The target was a DsrE/DsrF-like family protein from Euzebya.

Target sequence: MIASAALVLNAGSANEQTITALGLVERLVERGVTVRVFAHDEAAVLSAGTHPVARAVEGLIRKGVLGGPLQWIVETDASVALGVDGRQATGVIEGDHAELWGVVRDADLVLSVGVGS

Starting minibinder sequence: SSMSPSDYAELAMKALSEFRGRGLSPEVMEALDAAMKALAKDPDIPAEEAAEELPEEYADIFEEIVERFRERNR

Here is the predicted structure of the unmutated complex.
């Protein structure tokens, strides 16, 4: 059984990949898996203010889930560059590469979602 | 010189995959942890310096991975 999962997101649109990733996060959290999301580049908008999926993200953070916390981490530089650092949903954590390494290092499963290199 | 979070995460996953394939003892993991933290703190750190605690075989692998990612971002 997977105890922890990391999702690294880099796309800011409410496209099929993003919706699937949010669904996966929800299902993992419901199963008691510890989930850490690291959102960088355009993905920093997903948890911000008026973005179409921001309420879903806030809901995931606040959801009283059995057995597993969710951390939603946004890259600080991306949040500032996109002008959304003041509009992140309640409970969003800001972080950098050191937080990302910890997220990847500690996960049983790591998934990258979004536009590739 | 800055490494994107996507590149950093990909590098981390590649290093973990390679190291697990060769044997990832707690001692090697601690050395990899130190190397990754050094790279996070100073993206331009010489790979050899970041990998100083890694055994030679693992250090060689880590250095190659880092240099490949740096070349990709030129």
């Amino acid at each position: 059984m997977i105890a922890s999962a990391a999702l690294v997101l880099n796309a800011g649109s409410a496209n099929e990949q993003t919706i699937t990733a949010l669904g996966l996060v929800e299902r993992l959290v419901e199963r008691g898996v510890t989930v850490r999301v690291f959102a960088h580049d355009e993905a920093a908008v997903l948890s911000a203010g008026t973005h179409p999926v921001a309420r879903a993200v806030e809901g995931l953070i606040r959801k009283g889930v059995l057995g597993g916390p969710l951390q939603w981490i946004v890259e600080t530089d991306a949040s500032v560059a996109l002008g959304v650092d003041g509009r992140q949903a309640t409970g969003v954590i800001e972080g950098d590469h050191a937080e990302l390494w910890g997220v990847v290092r500690d996960a049983d499963l790591v998934l990258s979602v979004g536009v590739g290199s | 010189s800055s490494m994107s979070p996507s590149d950093y995460a990909e590098l981390a996953m590649k290093a973990l995959s390679e190291f697990r394939g060769r044997g990832l003892s707690p001692e090697v993991m601690e050395a990899l942890d130190a190397a990754m933290k050094a790279l996070a703190k100073d993206p331009d750190i010489p790979a050899e310096e970041a990998a100083e605690e890694l055994p030679e075989e693992y250090a060689d692998i880590f250095e190659e991975i880092v240099e490949r990612f740096r070349e990709r971002n030129r």

All structures were computed, and each effect was inferred by comparing predicted interfaces rather than measured.

The first mutant carried L32V in helix 2 of the binder, where leucine had packed against W101 of the target. Predicted affinity fell, and the starting design remained the incumbent. The mutant could not be placed on the target with confidence. Valine is shorter than leucine and branches next to the backbone, so it may have fallen short of the tryptophan ring or suited the helix less well.

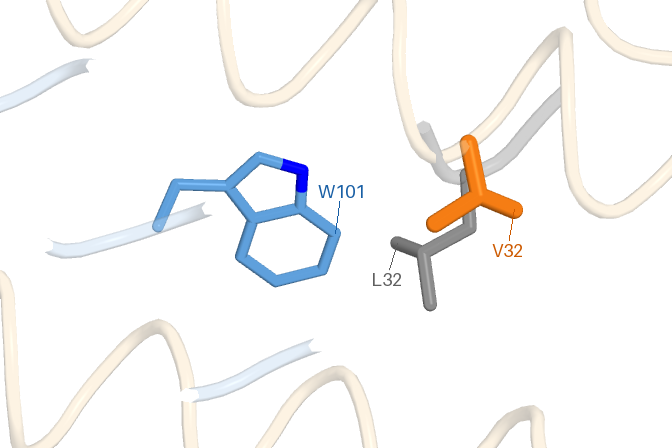
L32V beside target W101, with the old side chain in gray, the new one in orange and the target's residues in blue. The close-ups each come from a single predicted structure, whose polar contacts are dashed; some don't hold up in repeat predictions, and the text doesn't count them.

P5E and S25D were made together. P5, in helix 1 of the binder, had rested on target H40, E75 and H97, while the loop residue S25 had no consistent contact. Predicted binding was essentially unchanged, and neither change was kept. E5 lay near the like charges of target E75 and D77, and D25 stayed clear of the interface. Binder S6 gained a hydrogen bond to target D41, and binder A9 and M13 reached target H40 and S112, respectively, while binder A12 lost target V104. These gains and penalties may have cancelled.

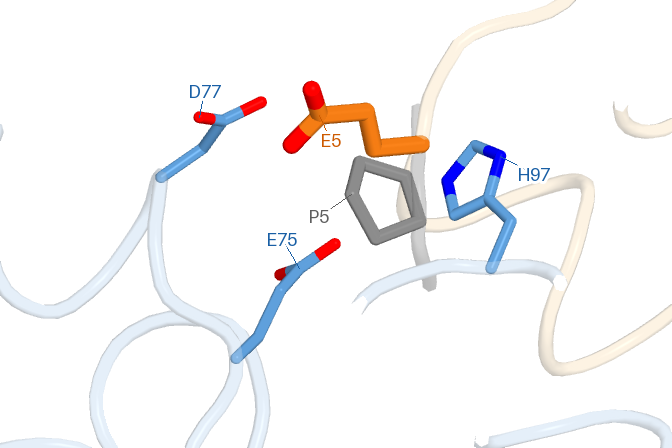
P5E with target E75, D77 and H97, the old binder superimposed on the new pose.

Y8F removed the hydroxyl from a helix 1 tyrosine that had packed against target H97, L100 and W101. Predicted affinity rose sharply, and this mutant became the incumbent. F8 touched the same residues, so the contacts alone did not explain the gain. Plausibly, the ring fitted this largely nonpolar site, whereas the hydroxyl had been costly to bury without a hydrogen-bonding partner.

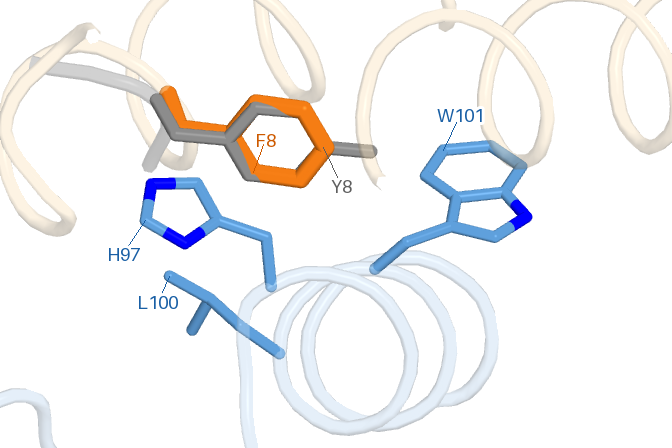
Y8F among target H97, L100 and W101.

F8I was then paired with A40G. The binder's F8 had lain against target H97, L100 and W101, and its A40, in helix 2, against H97 and A98. The pair was predicted to be strongly deleterious. I8 retained only H97, G40 scarcely grazed that histidine, and the backbone hydrogen bond from binder M3 to it disappeared. Both changes removed packing surface, and glycine also tends to destabilize helices, but their shares of the loss could not be separated.

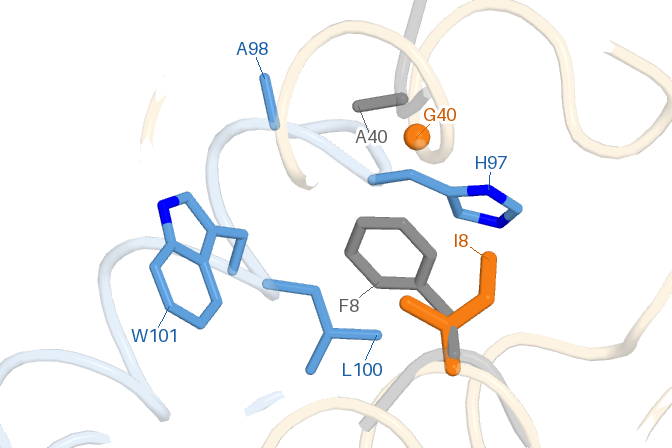
F8I and A40G with target H97, A98, L100 and W101.

Another mutant combined M3T, at the binder loop residue whose backbone bonded to target H97, with F8N, at the ring lodged among target H97, L100 and W101. Predicted binding was greatly reduced, and no reliable pose emerged. Threonine could in principle make the same backbone bond, which cast more suspicion on the small, polar asparagine, although neither change was tested alone.

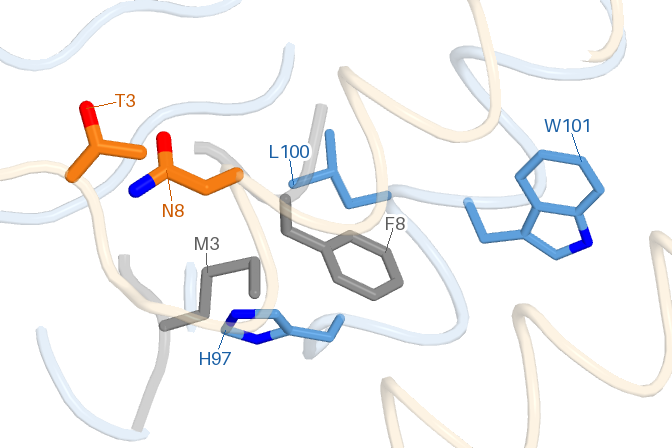
F8N and M3T, modelled onto the earlier design's pose, with target H97, L100 and W101.

L32K and M36I altered neighboring turns of binder helix 2, where both original side chains had packed on target W101. Together they were expected to hurt considerably. The binding mode became too uncertain to assign contacts. A charged lysine and a shorter, β-branched isoleucine may have disrupted the greasy surface that received the tryptophan, with either or both responsible.

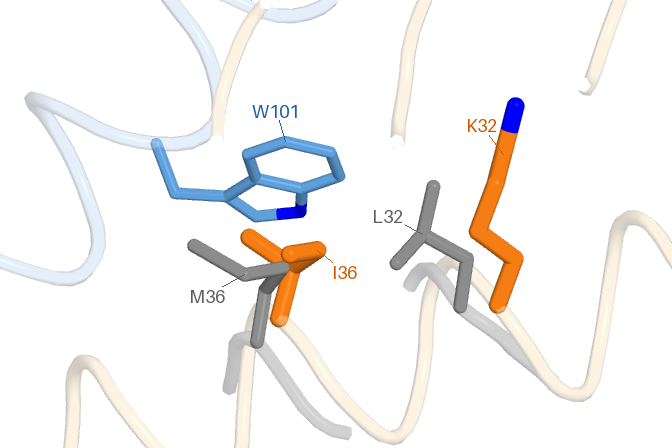
L32K and M36I beside target W101, with the mutant placed in the earlier design's pose.

In binder helix 1, L16M replaced a leucine that touched target W101 and V104. Predicted affinity dropped, so the Y8F design remained the incumbent. M16 kept the contact with W101 but not with V104. The branched tip of leucine probably bridged the two better than the slender, flexible methionine could.

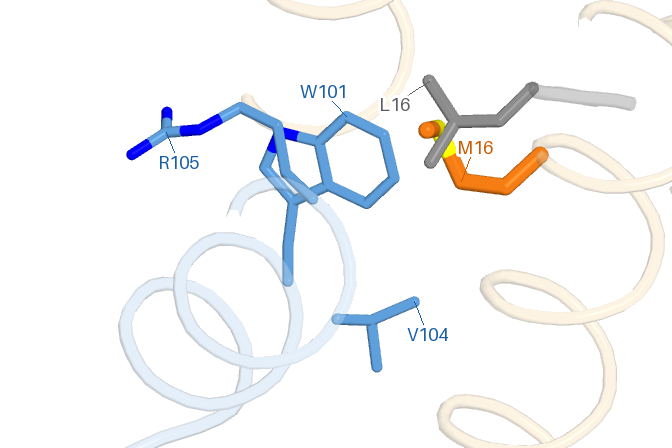
L16M with target W101, V104 and R105.

A40W put the largest side chain in place of the binder alanine adjoining target H97 and A98. The change was predicted to be highly deleterious. W40 still packed on both residues, but contacts shifted elsewhere: binder R20 gained a hydrogen bond to the backbone of target R105, binder K37 moved away from that arginine, and binder A12 lost target V104. The indole may have been too bulky for this close approach, nudging the binder into a poorer fit.

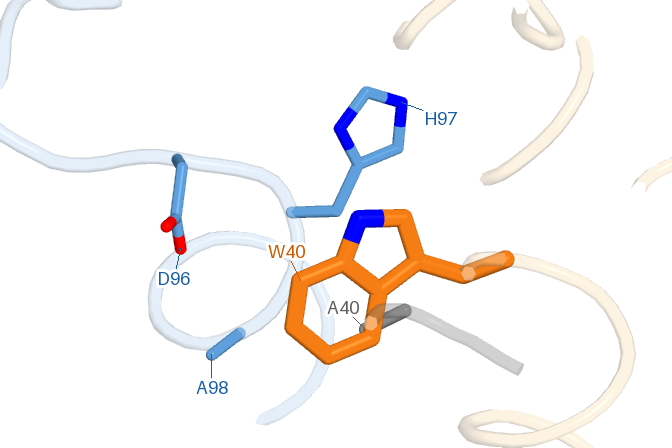
A40W with target D96, H97 and A98.

M13Q exchanged a helix 1 methionine, which had rested on V110 in a target strand, for a polar residue of similar length. Predicted binding was improved, and the new incumbent carried both Y8F and M13Q. Q13 also packed on V110, leaving no obvious explanation in the contacts. If this position was partly exposed, glutamine could have offered its methylene groups to the valine while keeping its amide in water.

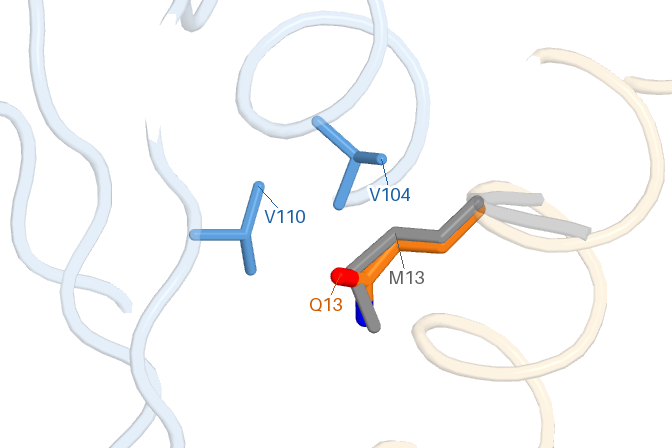
M13Q with target V104 and V110.

P5F and A9L enlarged two side chains on the same face of binder helix 1. In the incumbent, P5 touched target H40 and H97, and A9 touched target L100. Predicted affinity rose, and both changes were carried forward. F5 spread across target F38, H40, E75, D96, H97 and L100, while L9 added target V8 to its L100 contact. Binder S6 lost a hydrogen bond to target H40, and binder A12 lost target V104. The broader packing presumably outweighed these losses, though the gain could be credited only to the pair.

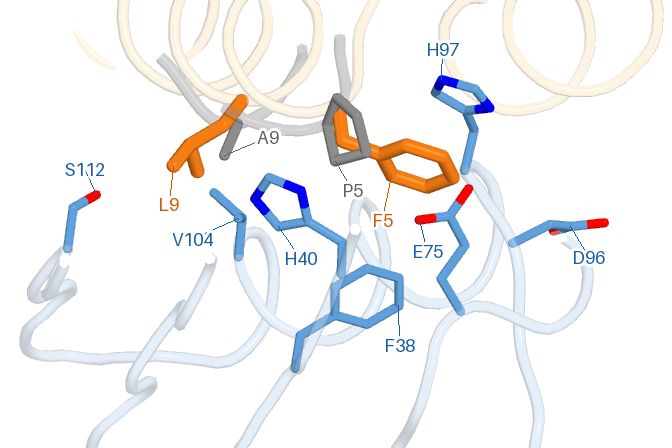
P5F and A9L with target F38, H40, E75, D96, H97, V104 and S112.

A12G and L16Y followed, farther along the same helix. The binder's A12 had packed on target W101, and its L16 on W101 and V104. This combination was expected to hurt substantially. G12 barely reached the tryptophan, and Y16 made no lasting contact. Binder F8 lost target L100, binder L9 traded target V8 for V104, and binder D33 gained packing against target R105. A gap at one position and excess bulk at the other may have unseated the helix.

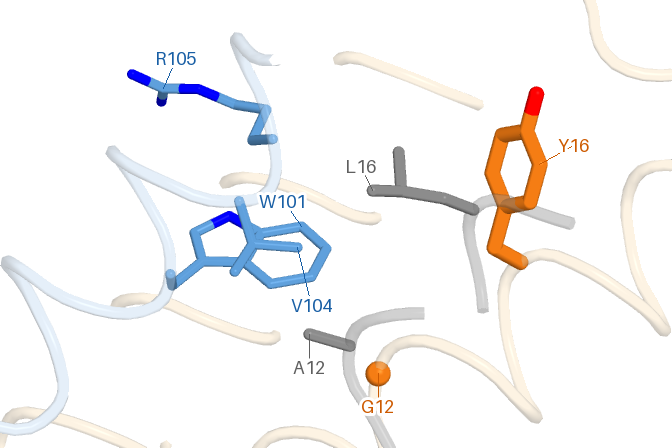
L16Y and A12G with target W101, V104 and R105.

F8L was combined with D33W. Binder F8 had packed on target H97, L100 and W101, while D33, in helix 2, had formed a hydrogen bond with target W101 and a salt bridge with R105. Predicted affinity fell steeply, and the modelled complex was unreliable. Tryptophan could not supply the carboxylate for those polar interactions, and leucine lacked the flat ring of phenylalanine. Either loss could have contributed.

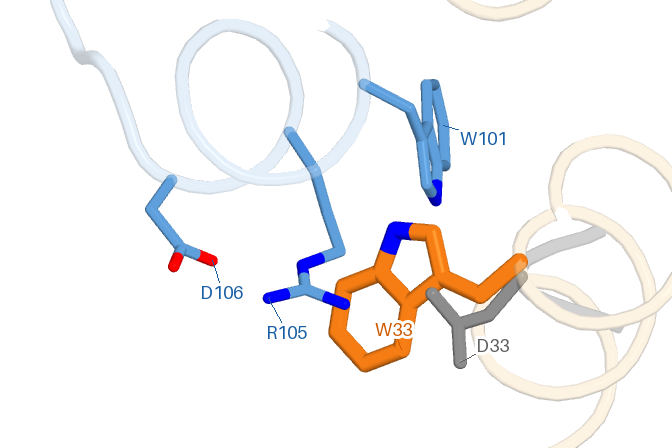
D33W with target W101, R105 and D106, the mutant overlaid on the earlier design's pose.

F8S, made alone, replaced the binder ring that contacted target H97, L100 and W101 with a small hydroxyl side chain. Predicted binding was severely reduced. S8 touched H97 and formed a hydrogen bond to it, and binder A12 regained target V104, but position 8 no longer reached L100 or W101. The new polar bond apparently could not make up for the lost nonpolar packing.

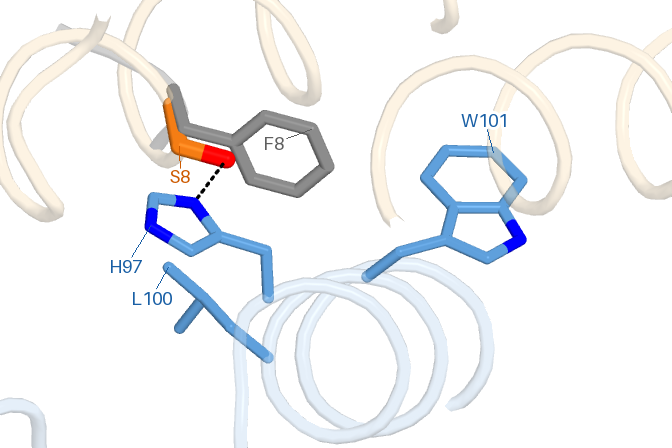
F8S with target H97, L100 and W101.

L9H introduced an imidazole where the binder's leucine had met target V8 and L100. It was predicted to be neutral, and the incumbent kept L9. H9 held on to V8 but not L100. This suggested that position 9 tolerated some polarity and that its contact with L100, which binder F5 and F8 also covered in the incumbent, was dispensable.

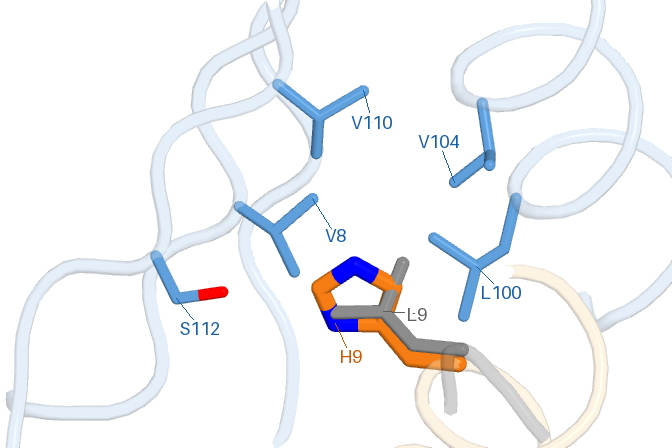
L9H with target V8, L100, V104, V110 and S112.

L32M revisited the helix 2 leucine lying against target W101. Predicted affinity stayed about level, and the change was not adopted. M32 packed on the same tryptophan. Taken with the earlier L32V result, this implied that the position needed a nonpolar side chain with enough reach and no β-branch, rather than leucine specifically.

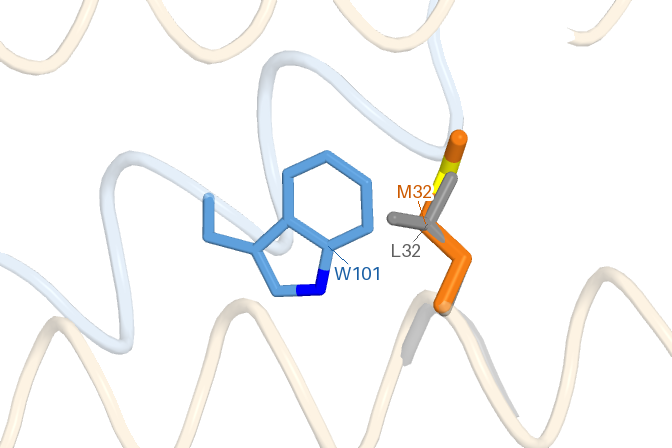
L32M beside target W101.

F8I and L32I placed isoleucine at two binder positions that had contacted target W101, with F8 also touching H97 and L100. The double change was predicted to be markedly deleterious, and it yielded no trustworthy pose. The loss could not be apportioned, but it was consistent with the earlier mutants that lacked the ring at position 8 or had a β-branched residue at position 32.

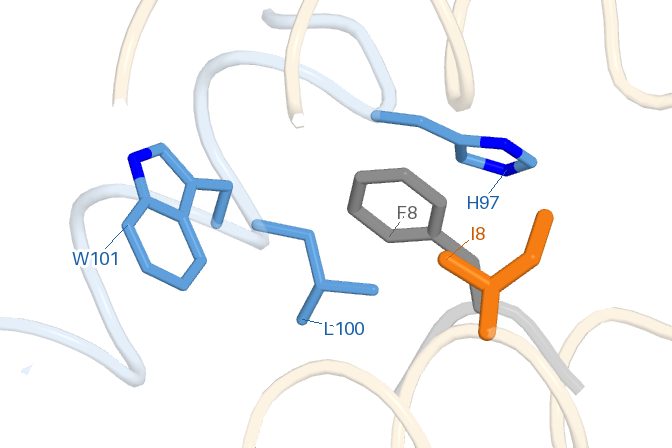
F8I with target H97, L100 and W101.

The best design overall carried P5F, Y8F, A9L and M13Q. Its predicted binding was greatly improved over the start, and its interface was modelled with confidence.

Final sequence: SSMSFSDFLELAQKALSEFRGRGLSPEVMEALDAAMKALAKDPDIPAEEAAEELPEEYADIFEEIVERFRERNR

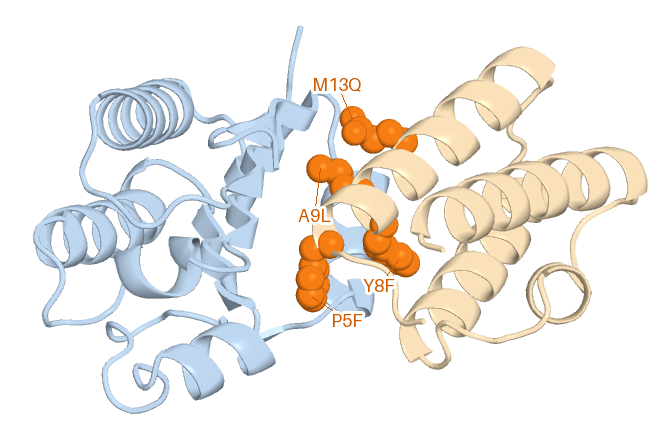
The final complex, with the target in pale blue, the binder in pale orange and side chains that differ from the start as orange spheres.

Overall, the predictions favored a binder that gripped the target helix bearing H97, L100, W101 and V104 with closely fitted, mostly nonpolar side chains. Phenylalanine at binder position 8 mattered most clearly: tyrosine and serine were much poorer, as was every double mutant that replaced it. Around target W101, the favored set was A12, L16, leucine or methionine at 32, and M36, with binder D33 bonding to W101 and pairing with R105. Binder A12, D33 and M36, however, were changed only alongside other residues. Near target H97, the best design had a backbone hydrogen bond from M3 and a small alanine at 40. F5 with L9 extended the packing toward target F38, H40 and V8, and histidine served about as well at 9. Glutamine was preferred to methionine at 13, although it made no steady target contact in the final model. The predictions argued against losing the ring at 8, valine at 32, methionine at 16 and tryptophan at 40 and, on the weaker evidence of paired changes, against glycine at 12 or 40, tyrosine at 16, lysine at 32 and removal of the carboxylate at 33.